# An antibody Fv against a phage tail protein

Our target is a putative phage major tail protein from Bacilli, possibly just one domain of it. The site is a patch of strands and glycine-rich loops, dotted with serines and charged side chains.

The target sequence: MDIPAFTTLPIEVEGVSLTPRSSSAETGEEGSRQVSATVNPSDATNKAVTYSVSPDAEGLSVSGGGRVSWTADTPAGEYTTTVTTEDGSHTDTHTLTLTDPQEEPEEPGEEGD

The starting Fv: VH: QVQLQQSGADLVRPGASVKLSCTASGFTYTSPEFHWVKQRPEQGLEWIGRIFLRSGSAKYAPKFQDKATLTADTSSNTAYLQLSSLTSEDTAVYYCGRWEQDYSWGQGTTLTVSS VL: DIVMTQSQKLMSTSVGDRVSITCKASQIIDEEAAWYQQKPGQSPKPLIYLASIRNTGVPDRFTGSGSGTDFTLTINNVQSDDLADYFCLQDYKGVQTFGAGTKLELK

Backbone model:
């Protein structure tokens, strides 16, 4: 006759954001950058995420914890890390810009008055 | 999630070398970046350097360039800090740290250099 | 080297207060700042990374803010358990340097 009046329902993921939005570094030596995913709402039942980075490049990877890394052989370019929530497949992105190691620029006619 | 287990306390003589270890667990496929930090009570925290486990690529703070050697063993997920030509200035607690979502620290290794 | 300057070495406060601890980097480091807490006889504990993200298990009353060169750790509703040394750290391009620390004590 009596049925429990309440059932707790899972709290659905409504979105995810990555911090920071972008990072920059020089390639030519091994390096890494951390990104952090914030799943909303903060009390969502399933806050699991995965990461991917694209395009593919030599030595470029992202860990399960959001650590983007590259090797000295990773080409200069722009690389996008995408976080995806398990619940609801919400996404956000981060852009890593790798540049060639700096060399002192040639003096490009600076003697002008 | 990542657990860092550091080698036990060590007592060594001046002029010797020592190799401290830090083993990570809960990490399966990405060669982690390990950092080493020195702490003496009156000197605060000093960054020694970092090493990428997968490549053995190390970078050092200038102060430690001639004192410390970082190595790694990928098969055991272990990073090593070797300190050479030990003096009383090397008496400190040494921490390893690894960045994986959160920044995680080991429990520290106390090194005592005593004649 | 990037110098991290904590201009206040000692701050006095009362339980329930709001405290802000500042740290200034000698160059732009974007969001690559972190905060640690250390109590006497204990290992340093991470609080904040990427300037504003709390580490797992850190209470909501700890907040980090700033980018570029100026960073702030704010402790709302200070508890007696919060009395400790607080260090900022930069992790720009994977090289770390630490501030000299700010000690938080009771009035």
């Amino acid at each position: 006759m009596d049925i429990p009046a309440f059932t707790t329902l899972p709290i659905e993921v409504e979105g995810v954001s990555l911090t920071p939005r972008s990072s920059s570094a020089e390639t030519g030596e091994e390096g890494s950058r951390q990104v952090s995913a914030t799943v909303n709402p903060s009390d969502a039942t399933n806050k699991a995420v995965t990461y991917s980075v694209s395009p593919d490049a030599e030595g470029l990877s992202v860990s399960g914890g959001g650590r983007v890394s590259w090797t000295a052989d990773t080409p200069a370019g722009e690389y996008t890390t995408t976080v995806t929530t398990e619940d609801g497949s919400h996404t956000d992105t981060h852009t890593l810009t790798l540049t060639d190691p700096q060399e002192e620029p040639e003096e490009p006619g600076e003697e002008g008055d | 999630q990542v657990q860092l287990q550091q080698s036990g306390a060590d007592l060594v003589r001046p002029g010797a070398s020592v190799k401290l270890s830090c083993t990570a667990s809960g990490f399966t496929y990405t060669s982690p970046e390990f950092h080493w930090v020195k702490q003496r009570p009156e000197q605060g925290l000093e960054w020694i350097g970092r090493i990428f486990l997968r490549s053995g690529s190390a970078k050092y703070a200038p102060k430690f360039q001639d004192k410390a050697t970082l190595t790694a063993d990928t098969s055991s997920n272990t990073a090593y800090l070797q300190l050479s030509s030990l003096t009383s200035e090397d008496t400190a607690v040494y921490y390893c740290g690894r960045w994986e979502q959160d920044y995680s620290w080991g429990q520290g290794t106390t090194l005592t250099v005593s004649s | 080297d990037i110098v991290m300057t904590q201009s206040q070495k000692l701050m006095s406060t009362s339980v329930g207060d709001r405290v802000s601890i500042t740290c200034k980097a000698s160059q732009i480091i974007d969001e690559e700042a972190a905060w640690y807490q250390q109590k006497p006889g204990q290992s340093p504990k991470p609080l904040i990374y990427l300037a504003s993200i709390r580490n797992t298990g850190v209470p909501d009353r700890f907040t980090g803010s700033g980018s570029g060169t100026d960073f702030t750790l704010t402790i709302n509703n200070v508890q007696s358990d919060d009395l400790a040394d607080y260090f900022c750290l930069q992790d720009y391009k994977g090289v770390q340097t630490f501030g000299a620390g700010t000690k938080l004590e009771l009035k």

Numbering runs sequentially along each chain. Binder residues carry VH or VL, and residues without a chain label belong to the target. Every structure here is predicted, and every verdict on binding is computed from those structures, not measured. We compare each mutant with the working design, the best so far.

## The VH loops, Glu30 and Arg67

Following VH F52K/R54L, the complex shows severely impaired binding in the prediction. VH Phe52 lies against Glu30, Gly31 and Ser32, while VH Arg54 only grazes the target. The mutant has no reliable pose, but a flexible lysine plausibly makes a poor substitute for that flat ring.

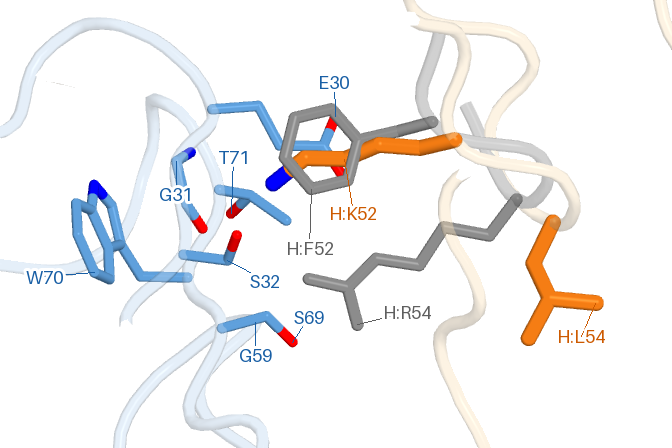
VH F52K/R54L overlaid on the earlier pose near Glu30, Gly31 and Ser32, with old side chains gray, new ones orange and target residues blue. These views use one predicted model apiece and draw its polar contacts as dashes; a bond that most other predictions lack is treated as absent in the text.

Introducing VH W99E/VL E31S/VL I53T is predicted to lower binding sharply. VH Trp99 rests on Arg67, VL Ile53 on Ser36, and VL Glu31 brushes Pro20. Each side chain shrinks, and with no dependable model we cannot say which loss matters.

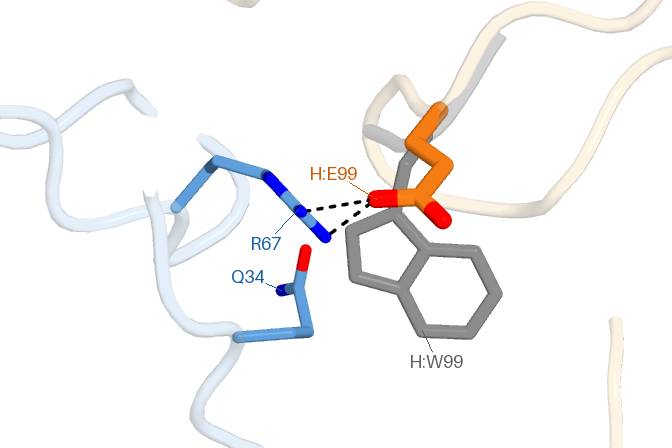
VH W99E beside Gln34 and Arg67.

Once VH E33K/R54N/S57D is in the sequence, expected affinity is far lower. VH Glu33 hydrogen-bonds to Ser32 and pairs with Arg67, and VH Ser57 touches Glu30. The pose becomes uncertain, perhaps because both the lysine and the aspartate would face charges of their own sign.

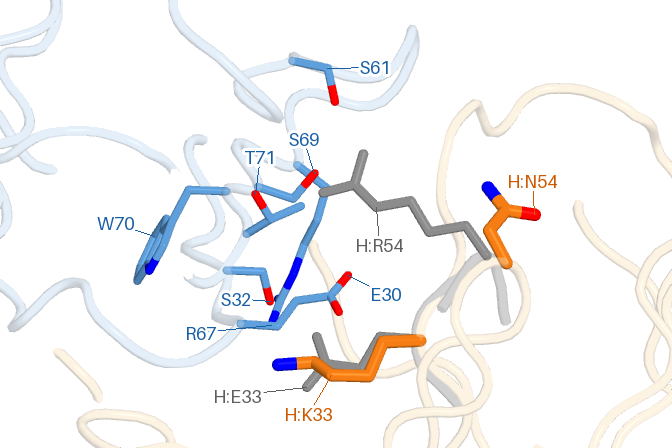
VH E33K/R54N overlaid on the earlier pose, with Glu30, Ser32 and Arg67.

Swapping in VH E33N/Q101T leaves a much weaker predicted binder. Asparagine cannot keep the salt bridge to Arg67, and threonine shortens VH Gln101, which lies on Gly65. Either could explain why no clear pose emerges. We still have our starting sequence.

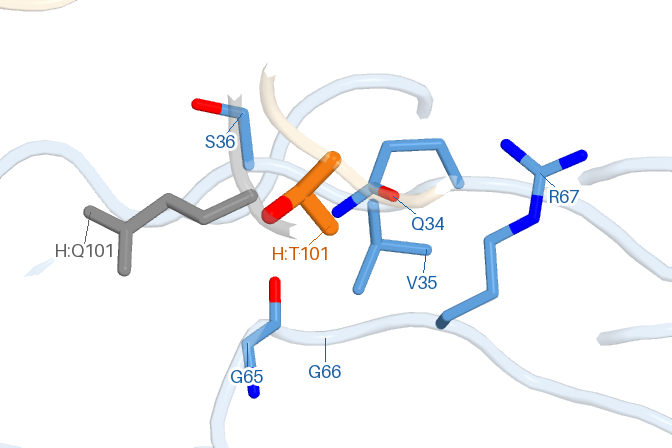
VH Q101T overlaid on the earlier pose near Gln34, Gly65 and Arg67.

## The VL loops and Arg33

Following VH T30D/VL D30E, modelled binding improves greatly. VH position 30 only skims Ser63, before and after. VL Asp30 has no stable partner, but glutamate, one carbon longer, forms a salt bridge with Arg33. VL Glu32 and VL Tyr92 also close onto Arg33, and VH Pro32 onto Arg67. Extra reach is a likely explanation, though the swaps come together. We carry both forward.

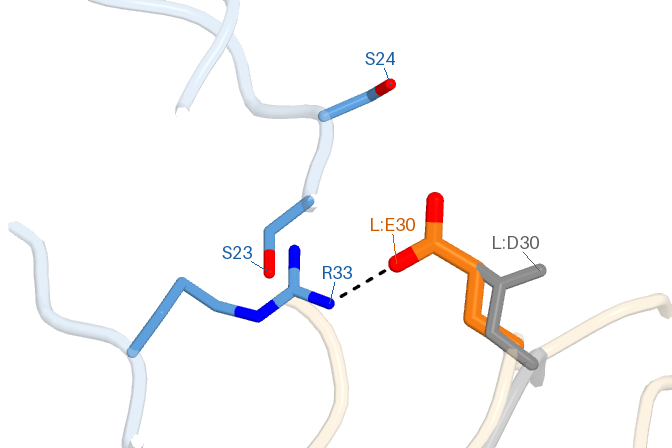
VL D30E with Ser23, Ser24 and Arg33.

Introducing VH S57N/VL E32Y/VL Y92F is predicted to raise binding. At VL position 32 we trade a salt bridge to Arg33 for a ring that covers Ser23, Arg33 and Gln34 and hydrogen-bonds to the Gln34 backbone. VL Phe92 stays on Arg33 and adds a bond through its own backbone, while VH Asn57 keeps the hydrogen bond serine was making to Glu30. Elsewhere, VH Asp30 engages Ser63 and Gly64, and VH Arg50 releases Glu30. Broader coverage may outweigh the lost contacts. This becomes our working design.

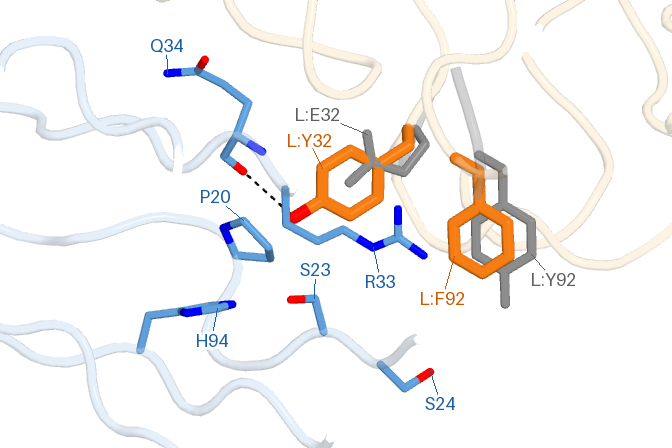
VL E32Y/Y92F with Ser23, Arg33 and Gln34.

## Around Arg67

Once VH E33F/VH Y103Q/VL L50Q is in place, computed affinity is far lower, and the pose is unresolved. These swaps remove the acid that pairs with Arg67, the tyrosine that bonds to it and leans on Gln34, and the leucine covering Pro20 and Gln34 through Ser36. Any of them could be costly.

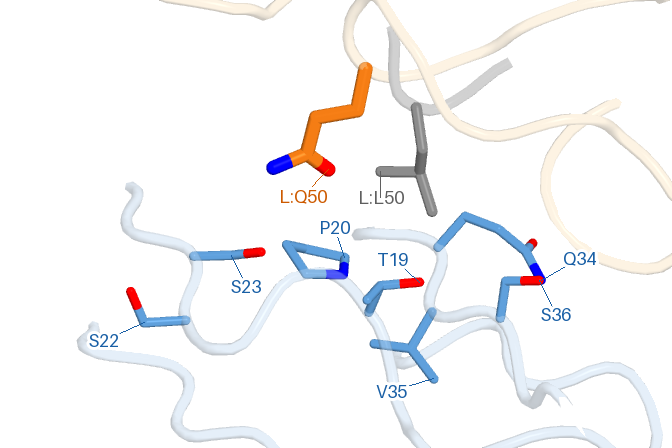
VL L50Q near Pro20, Gln34, Val35 and Ser36.

Swapping in VH P32N/VH W99E/VL G94T leaves an about equally good predicted binder. VH Asn32 loses proline's contact with Arg67, while VL Thr94 gains a hydrogen bond to Glu29 that glycine lacked, so the changes may offset each other. VH position 99 bonds to Arg67 through its backbone, which glutamate does as well as tryptophan. We keep the working design.

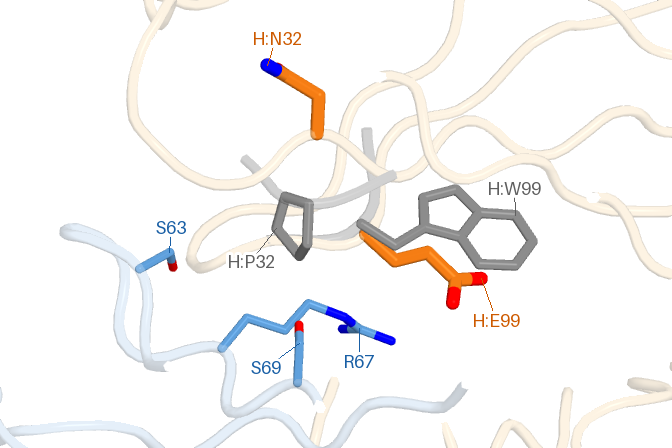
VH W99E/P32N with Ser63, Arg67 and Ser69.

Following VH E33D/N57W, the complex shows impaired binding in the model. VH Asp33 retains the charge but loses Arg67 and merely brushes Ser32, which suggests that length matters here. VH Trp57 lies against Glu29 and Glu30 without asparagine's hydrogen bond, and that may contribute too.

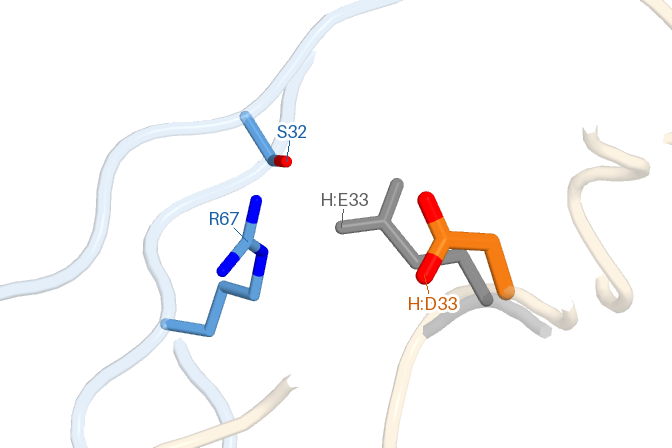
VH E33D with Ser32 and Arg67.

Introducing VH F52H/K59Y/Y103R is expected to lower binding. VH His52 loses the ring's hold on Glu30 and Gly31, and VH Tyr59 gives up lysine's salt bridge to Glu29. VH Arg103 puts a positive charge beside Arg67, where tyrosine offered a hydrogen bond. A new bridge from VH Arg50 to Glu30 apparently cannot compensate.

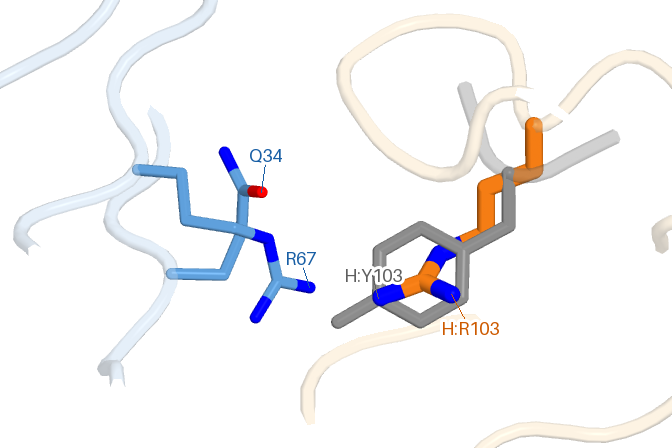
VH Y103R beside Gln34 and Arg67.

With VH F52N/W99E in the sequence, predicted affinity is much lower. VH Glu99 now forms a salt bridge with Arg67, but VH Asn52 loses Glu30 and Gly31, and VH Glu33 lets go of Ser32. Since this working design tolerated W99E in other company, suspicion falls on the missing phenylalanine.

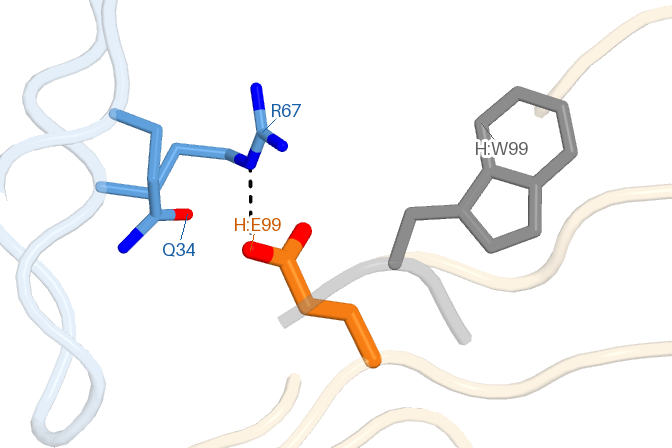
VH W99E with Gln34 and Arg67, the earlier binder overlaid on the mutant's pose.

## CDR-H3 and the Gly65 loop

Swapping in VH D30N/VH E100I/VL Y49Q gives a far weaker predicted binder that cannot be placed with confidence. VH Asp30 bonds to the Gly64 backbone, VH Glu100 to Ser63 and the Gly65 backbone, and VL Tyr49 to Ser36. Glycines leave their backbone exposed to polar partners, and an isoleucine side chain has no hydrogen bond to offer them.

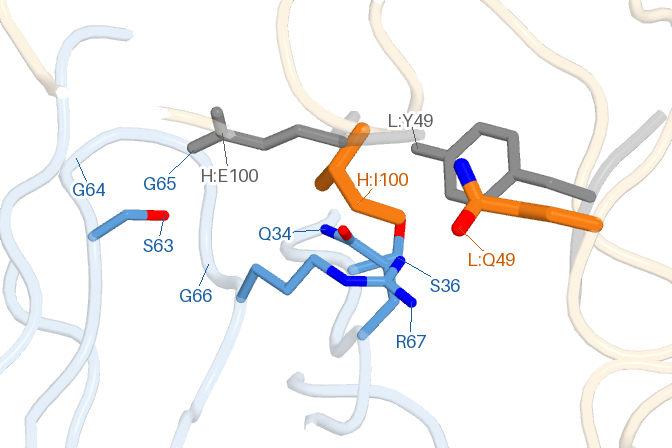
VH E100I/VL Y49Q overlaid on the earlier pose near Ser36, Ser63 and Gly65.

Following VH F52Y/E100Y, modelled binding is badly impaired. The Fv adopts a different pose: VH position 52 moves from Glu30 and Gly31 to Ser63, and VH Tyr100 bonds to the Val49 backbone. A bulky ring may not fit where glutamate met the loop, though the added hydroxyl on VH Tyr52 could also interfere.

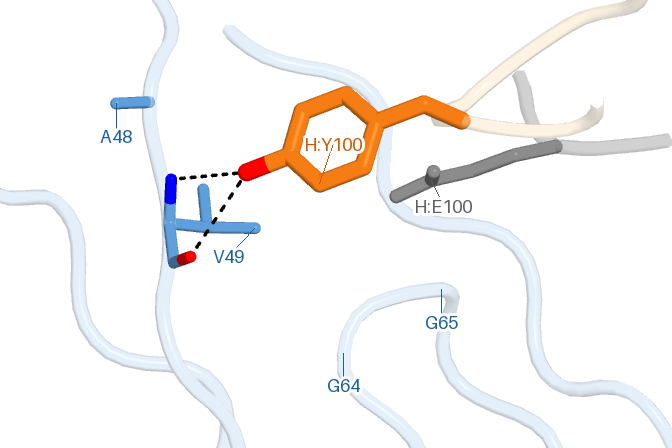
VH E100Y near Val49, Gly64 and Gly65, the earlier binder overlaid on the mutant's pose.

Introducing VH K59A/Q101S is predicted to lower binding steeply. Alanine gives up the bridge to Glu29, and serine loses glutamine's contact with Gly65, along with that residue's backbone bond to Gln34. The pose shifts, and VH Asp30 and VH Pro32 disengage. These long side chains may help hold the Fv in register.

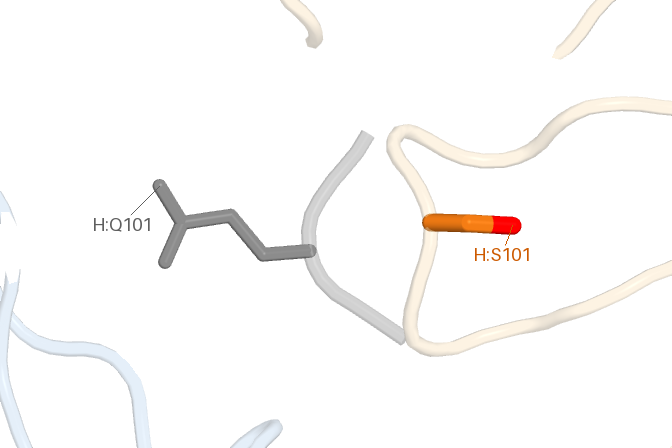
VH Q101S with the earlier binder overlaid on the mutant's pose, and no target residue near enough to draw.

## The flanks: Glu29, Ser24 and Ser36

Once VH K59H/VL E30K is present, expected affinity is lower. Histidine reduces the Glu29 salt bridge to a hydrogen bond. In the working design, VL Glu30 touches Ser23 and bonds to the side chain and backbone of Ser24. Lysine cannot accept those bonds and only grazes the serines, and neighboring VL Tyr32 loses Ser23 and Gln34.

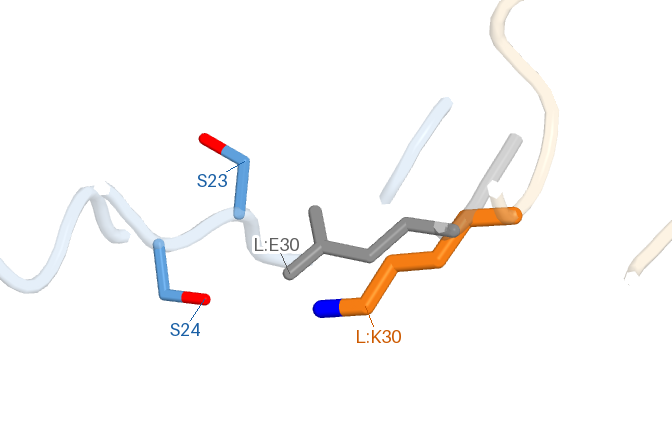
VL E30K with Ser23 and Ser24.

Swapping in VH K59N/VH E100W/VL Y32W leaves a much weaker binder in the prediction, with no trustworthy pose. We remove the charge facing Glu29, the acid at the Gly65 loop and the tyrosine bonded to Gln34. The tryptophans may also be too large, but we cannot separate these effects.

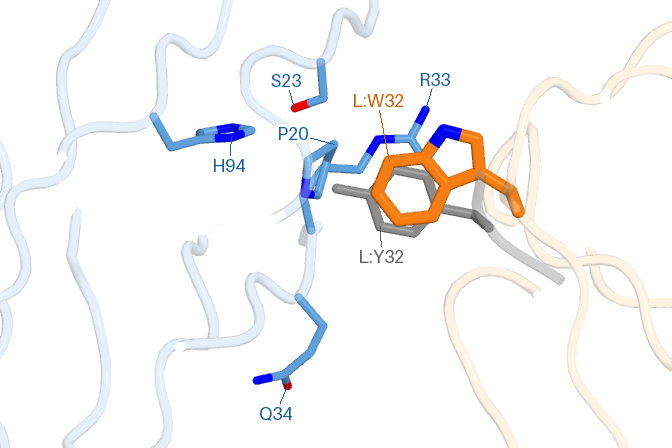
VL Y32W among Ser23, Arg33 and Gln34.

Following VH Y103K/VL Y49F/VL F92V, computed binding falls a long way. VH Lys103 replaces tyrosine's bond to Arg67 with a like charge, much as arginine did. VL Phe49 still covers Gln34 and Ser36 but lacks the hydroxyl that bonded to Ser36. VL Val92 keeps the backbone bond to Arg33 and loses the ring's packing. All three plausibly contribute.

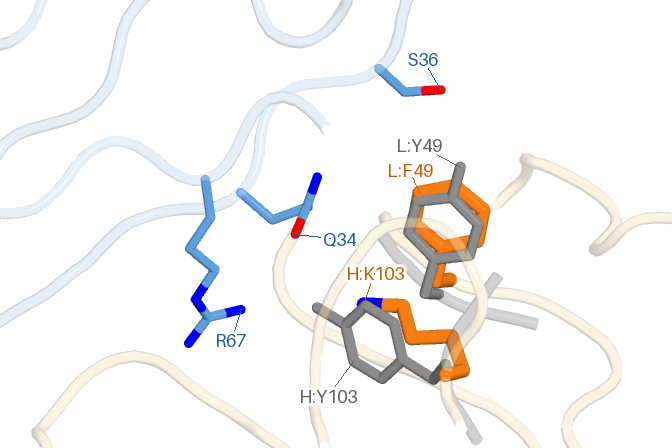
VL Y49F/VH Y103K with Gln34, Ser36 and Arg67.

## The whole interface

Our best design carries VH T30D/S57N and VL D30E/E32Y/Y92F. It is predicted to bind far better than the starting Fv, with a confidently modelled interface.

Its sequence: VH: QVQLQQSGADLVRPGASVKLSCTASGFTYDSPEFHWVKQRPEQGLEWIGRIFLRSGNAKYAPKFQDKATLTADTSSNTAYLQLSSLTSEDTAVYYCGRWEQDYSWGQGTTLTVSS VL: DIVMTQSQKLMSTSVGDRVSITCKASQIIEEYAAWYQQKPGQSPKPLIYLASIRNTGVPDRFTGSGSGTDFTLTINNVQSDDLADYFCLQDFKGVQTFGAGTKLELK

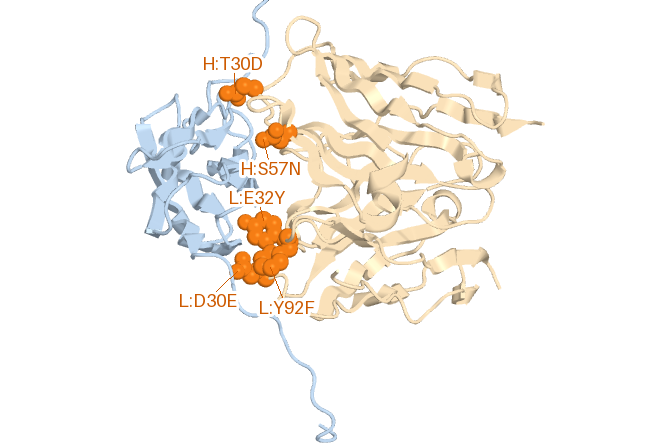
The final complex, target pale blue and binder pale orange, with side chains that differ from the start as orange spheres.

So what does this target want? Every mutant combines swaps, so our preferences for single positions are inferences. Around Arg67, the predictions favor a full-length glutamate at VH 33 and tyrosine at VH 103, with VL Asp91 supplying another salt bridge. At the Gly65 loop they favor glutamate at VH 100 and glutamine at VH 101, with aspartate at VH 30 alongside. The acidic loop suits lysine at VH 59 opposite Glu29, phenylalanine at VH 52 over Glu30 and Gly31, and a small hydrogen-bond donor at VH 57.

On the VL side, they favor glutamate at 30 for Ser24, tyrosine at 32 and phenylalanine at 92 against Arg33, and tyrosine at 49 with leucine at 50 along Gln34 to Ser36. VH 99, which bonds through its backbone, looks more forgiving. The predictions argue against new positive charges beside Arg67, hydrophobic or aromatic replacements for VH Glu100, and shortening the side chains that reach Arg67, Glu29 and Gly65.